The target was 16S rRNA (guanine(966)-N(2))-methyltransferase RsmD from Actinomycetota.

Target sequence: MRIVAGSAKGTRLAPVPAGTRPMSDRAREGLFSSLGEEVEEARVLDLFAGTGAIGIEALSRGAAGALFVDPAPAAVKTIGENLRRTKLTARGTVRRVEAMRAVREGRGPFDLVLLDPPYRLEQAHLEALLQEIAGQGVVSPGGRVVLSRSTRTYMPVIPLNWQLERRLSYGDSIVFVFRIP

Starting minibinder sequence: SQNIAMIAMQLRLYLARDTEDARNQVRAYLERVPEEDLEALAEELRGKGEEGRKALEAVEEELRRRRAQ

Modelled complex:
Amino acid sequence: MRIVAGSAKGTRLAPVPAGTRPMSDRAREGLFSSLGEEVEEARVLDLFAGTGAIGIEALSRGAAGALFVDPAPAAVKTIGENLRRTKLTARGTVRRVEAMRAVREGRGPFDLVLLDPPYRLEQAHLEALLQEIAGQGVVSPGGRVVLSRSTRTYMPVIPLNWQLERRLSYGDSIVFVFRIP
Amino acid sequence: SQNIAMIAMQLRLYLARDTEDARNQVRAYLERVPEEDLEALAEELRGKGEEGRKALEAVEEELRRRRAQ
């Protein structure tokens, strides 16, 4: 797995454990090509950060900073290593907490919020998280929420005022980009 | 627009909860939707049969409200 573009283009990230399905390099490229200049100087929140690949791609492409959130100690270690490999440690902050707690802590606003939750995350839990993001002012007006889902998973109920800007398909996954009023 | 199928699905999911709060949120949302998008939503929802019925009724109610003014 490699960073696709920007200051860290071509940097190889740490190996991903077997059975894990991170967003592919092609899917990350398509997402960030679609976002375009919106990434420049963006404040990024990477919920369910995993390896950090999505948030690090944003940093490589000129995001001002990223907060990486994952409750797993192994994920936090991997994100730190990937920030070192890409020379982006100064622009990344890593928190080992659950996504809901991170949202409630009120560290926003962010211009770009990334959600690549595990496919097995309970639908009610994901829906509650989305409503909390909407209710806590986590996203700046005009900012964006990116949600990655399986093509075979139910679409969660989302806040109705979130405007779908893009629906991108890459193999078994669909990436939604919502603009927040 | 490319959002119509997504919005139609979200309206159906909201109204499946069958609560007054969900109905109020859907109504408030539809009041802000351009008429041409309301018409596209109605057409999309007609294709869903019974699963689209509650959402279709909400969209058609808003269209009737605007056309009565």

Nothing was measured experimentally; all structures and effects on binding are model predictions.

The first candidate carried Q2E and Y29F and, judged against the starting design, was predicted to bind better. On binder helix 1, Q2 had grazed target R166, whereas E2 lay against target R167, whose positive charge may suit a carboxylate. On helix 2, F29 kept the tyrosine's contact with target L160. Neither swap could be credited alone, and both entered the baseline.

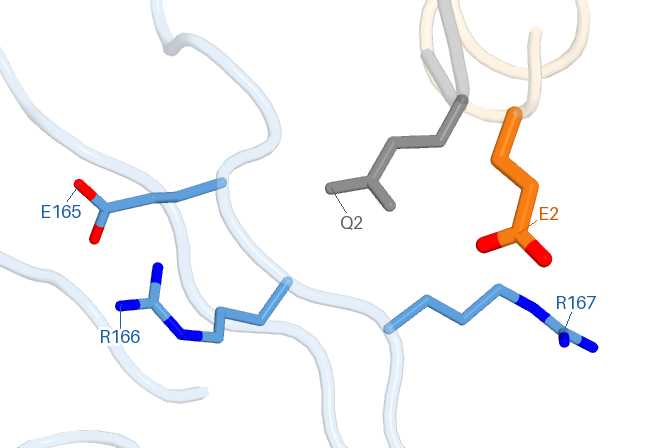
Q2E near target E165, R166 and R167, with the old side chain in gray, the new one in orange and target residues in blue. Throughout, dashed lines are the polar contacts of just the one model drawn; the description keeps to bonds found in a majority of the models.

As a result of Q10I and L13T, both in helix 1, predicted affinity fell sharply, and no reliable pose emerged. Binder Q10 had hydrogen-bonded to the backbone of target P156 and I158, while binder L13 had rested on target V157. Isoleucine cannot make those side-chain bonds and threonine offers less nonpolar surface, so either loss could have mattered. The baseline was retained.

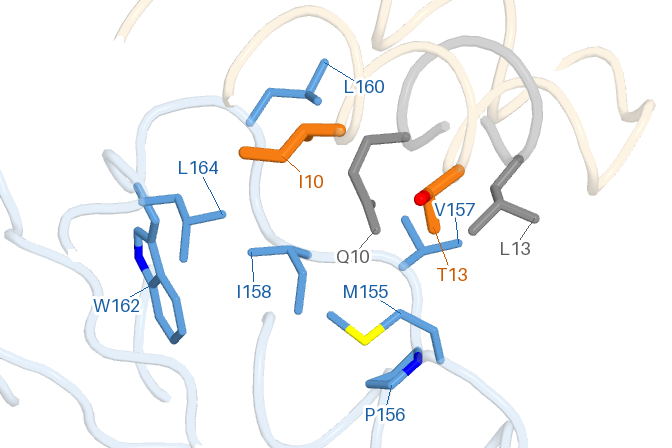
Q10I and L13T beside the target loop from M155 to L160.

The modelled effect of E2D and F29I on binding was strongly detrimental. Binder E2 and F29 had contacted target R167 and L160, respectively, and the variant could not be placed with confidence. Both swaps shortened a side chain, possibly leaving its partner out of reach. Neither was kept.

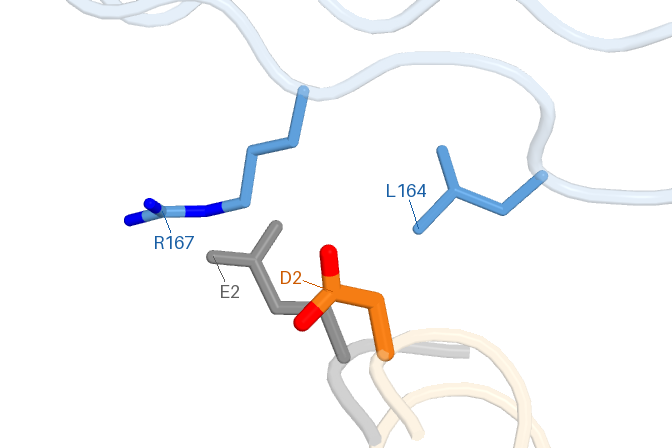
E2D near target L164 and R167, with the variant laid onto the earlier design's pose.

For the M6F variant, the interface was predicted to bind much better. In helix 1 of the baseline, M6 had contacted target M155, L164 and F176; F6 kept these and also reached I158 and F178. A broad, rigid ring probably filled this hydrophobic patch more completely than the flexible methionine. The gain was attributable to this swap alone, and F6 joined the baseline.

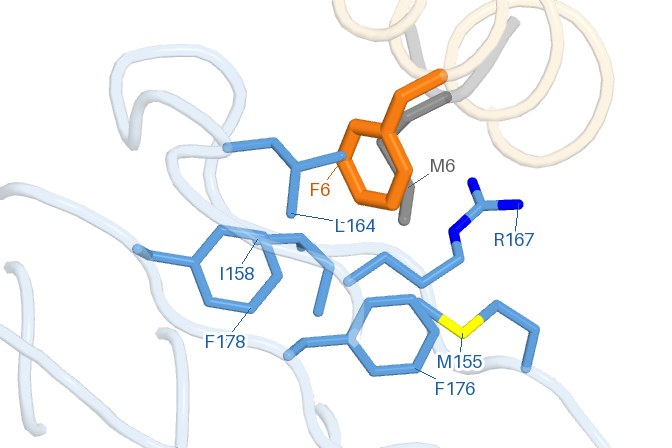
M6F among target M155, I158, L164, F176 and F178.

Judged against that baseline, Q25K and L41I conferred improved predicted binding. On binder helix 2, K25 only brushed target Q131 and L160, as the glutamine had. Position 41, in helix 3, had no persistent contact with the target as either residue. The contacts did not explain the gain, and both swaps were carried forward.

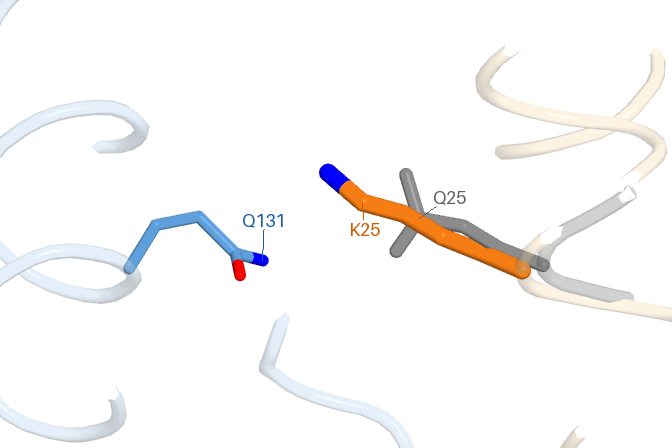
Q25K near target Q131.

With M9F, R17E and V26I, computed affinity decreased greatly. Binder R17, in helix 1, had formed a salt bridge with target E127 and leaned on V157, but E17 held no lasting contact. Binder F9 still met target M155, and I26 remained at the fringe of target L160. Placing a negative charge near E127 was therefore the likeliest cause, although it was not tested alone. The candidate was discarded.

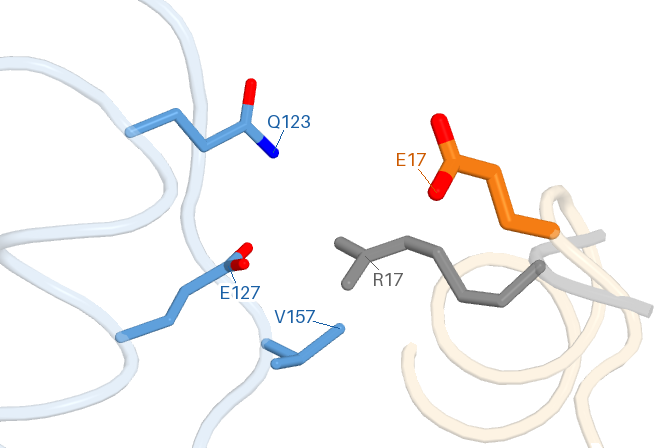
R17E near target Q123, E127 and V157.

The predicted effect of N3S, Q10F and Y14F was severely detrimental, with no dependable pose. All three altered hydrogen-bonding residues of binder helix 1. N3 had bonded to the backbone of target L164, and Q10 to that of P156 and I158. Y14 had bonded to target Q131 and the I158 backbone while lying against V157, I158 and L160. Phenylalanine cannot supply these bonds, and serine may have been too short to do so. The baseline stood.

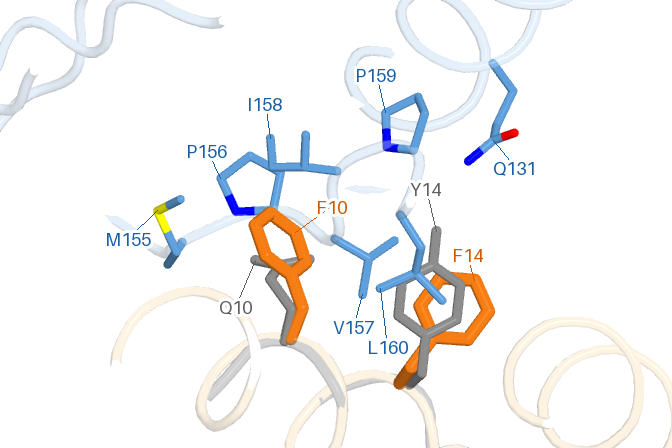
Q10F and Y14F near target Q131 and the M155–L160 loop, with the variant laid onto the earlier design's pose.

The variant with Q10F, L11A and V26F was predicted to bind far worse and also lacked a credible pose. Binder L11 and V26 had only skimmed target L160, whereas Q10 had been bonded to the loop backbone. Removing its amide may again have left target backbone groups without partners, though the size changes at binder positions 11 and 26 could also have disturbed helix packing. No swap was adopted.

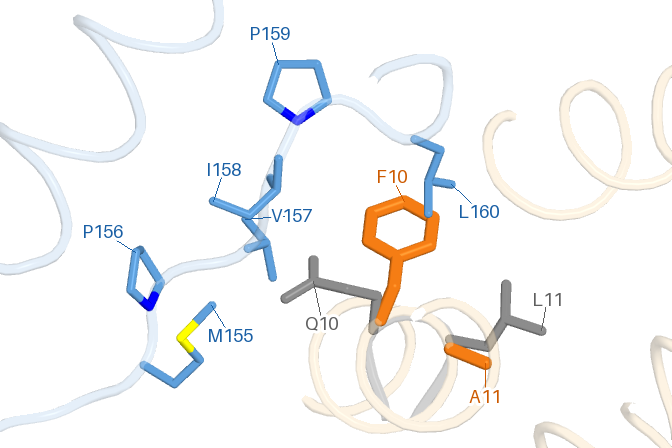
Q10F and L11A beside target M155–L160, with the variant laid onto the earlier design's pose.

Relative to the baseline, E2D and L13Q greatly diminished predicted binding. Binder E2, by then only lightly touching target L164 and R167, gave way to an aspartate with no stable contact. Binder L13 had rested on target M155; Q13 instead hydrogen-bonded to that residue's backbone and contacted V157. The new bond apparently did not offset the lost hydrophobic packing, the shorter acid, or both. The baseline was unchanged.

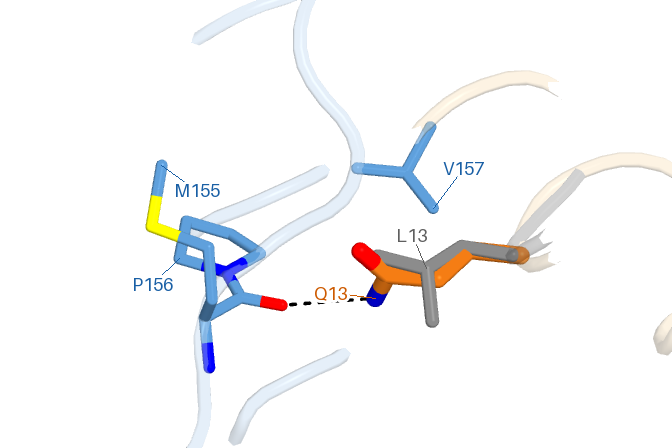
L13Q near target M155, P156 and V157.

As a result of L13Q and R17D, expected affinity dropped steeply. Binder Q13 again traded packing on target M155 for a backbone hydrogen bond, and D17 lost the arginine's contacts with target E127 and V157. Binder Y14, although unaltered, also lost its bond to the target I158 backbone, suggesting that the disturbance spread along the helix. Both swaps were dropped.

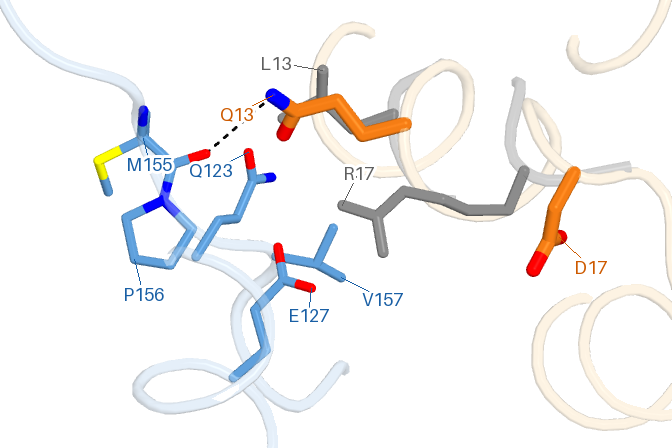
L13Q and R17D near target Q123, E127 and M155–V157.

The effect of Y14F and F29L on computed binding was highly unfavorable, and the pose became uncertain. F14 lacked the hydroxyl with which the binder's tyrosine could bond to target Q131 and I158, while L29 removed the ring that had covered target L160. Each loss echoed an earlier candidate with a poor prediction, but their contributions could not be separated. The baseline remained.

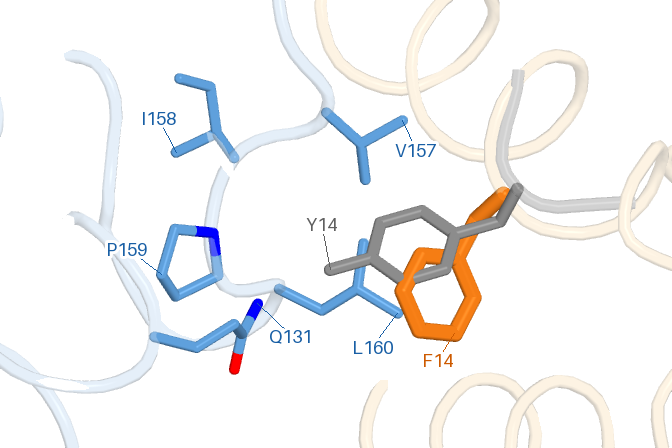
Y14F near target Q131 and V157–L160.

For the variant with N3E, A22G and L63I, the modelled interface bound better. Binder E3 gave up the asparagine's hydrogen bond to the target L164 backbone and only grazed Q163 and L164, while neighboring E2 settled back against target R167. Binder positions 22 (helix 2) and 63 (helix 4) made no sustained target contact before or after. The N3 bond was thus dispensable here, and the renewed E2 contact may have helped, but the source of the gain was unresolved. All three swaps entered the baseline.

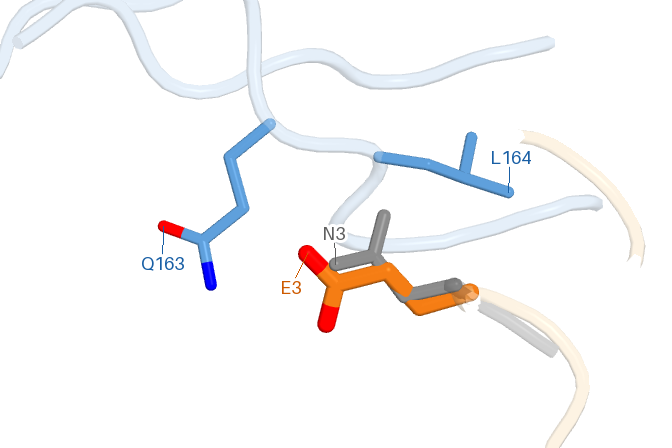
N3E near target Q163 and L164.

Against this baseline, E2D and R17I conferred much weaker predicted binding. The binder adopted a different pose, in which D2 no longer held target R167. I17, unable to form the salt bridge with target E127, lay instead against target R149, T151, M155 and F176. These new contacts did not evidently compensate, and the shift suggested that R17, E2 or both helped orient the binder. The candidate was set aside.

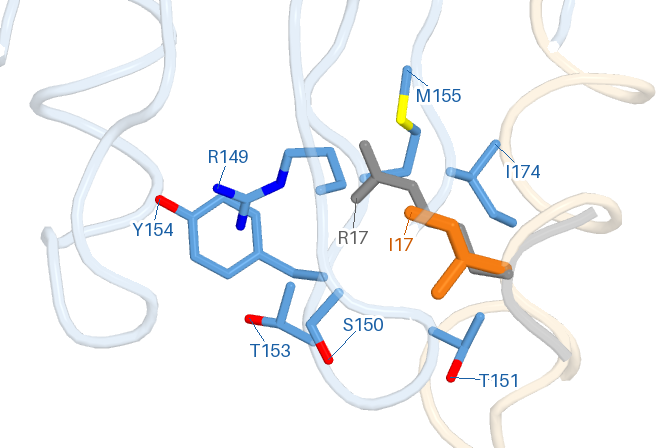
R17I near target R149, T151 and M155, with the old binder laid onto the new pose.

Following E3N, L11K and K25A, predicted affinity declined markedly, and no trustworthy pose was found. All three binder positions had been peripheral, with E3 near target Q163 and L164, L11 near L160, and K25 near Q131 and L160. Such light contacts did not account for the result. Because earlier baselines had tolerated N3, the charge introduced at position 11 or the truncation at 25 seemed more likely causes. None was retained.

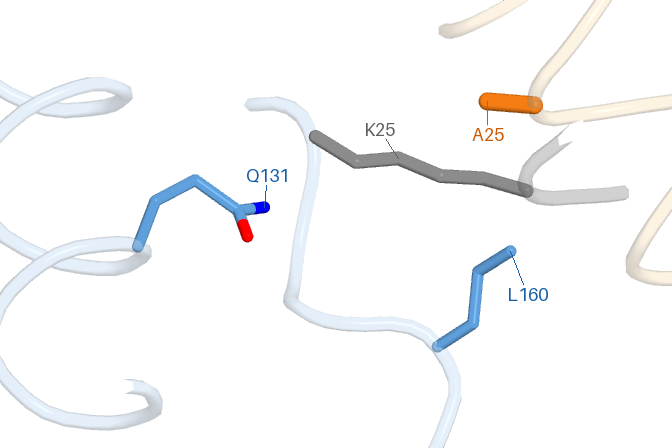
K25A near target Q131 and L160.

The predicted effect of E3Q and F29Y on binding was roughly neutral. Binder Q3 stayed at the edge of the interface, brushing target L164 and E165, and Y29 contacted target L160 as the phenylalanine had. Position 29 thus appeared to accept either ring. The baseline was kept.

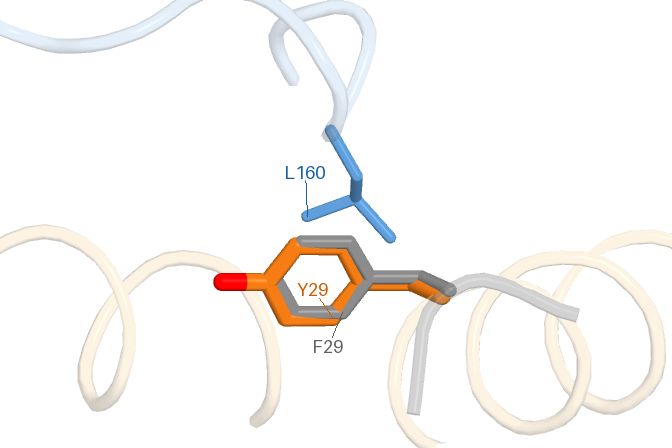
F29Y beside target L160.

The best design overall carried Q2E, N3E, M6F, A22G, Q25K, Y29F, L41I and L63I. It was predicted to bind far better than the starting design, with a confidently modelled interface.

Final sequence: SEEIAFIAMQLRLYLARDTEDGRNKVRAFLERVPEEDLEAIAEELRGKGEEGRKALEAVEEEIRRRRAQ

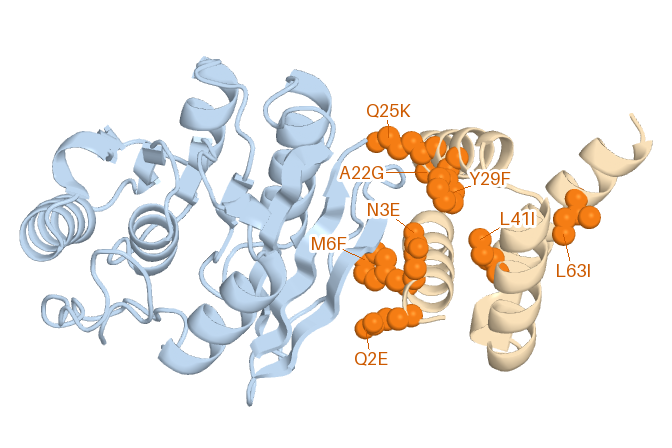
The final complex, with the target in pale blue, the binder in pale orange and side chains that differ from the start as orange spheres.

Overall, the predictions favored a binder whose first helix combined hydrophobic packing with well-placed polar groups. The clearest preference was for phenylalanine at binder position 6, against target M155, I158, L164, F176 and F178, with nonpolar M9 and L13 alongside on M155. Binder Q10 supplied an amide for the backbone of target P156 and I158, Y14 a ring and hydroxyl for the V157–L160 loop and Q131, and R17 a positive charge for E127. At the margins, the favored designs had glutamate at position 2 near target R167 and an aromatic ring at 29 on target L160, while position 3 accepted asparagine, glutamate or glutamine.

The predictions disfavored nonpolar residues at binder position 10, polar ones at 13, loss of the hydroxyl at 14, acidic or aliphatic residues at 17, aspartate at 2, aliphatic residues at 29 and replacement of L11. Each of these was tested only alongside other swaps, so these cautions are less certain than the preference for F6.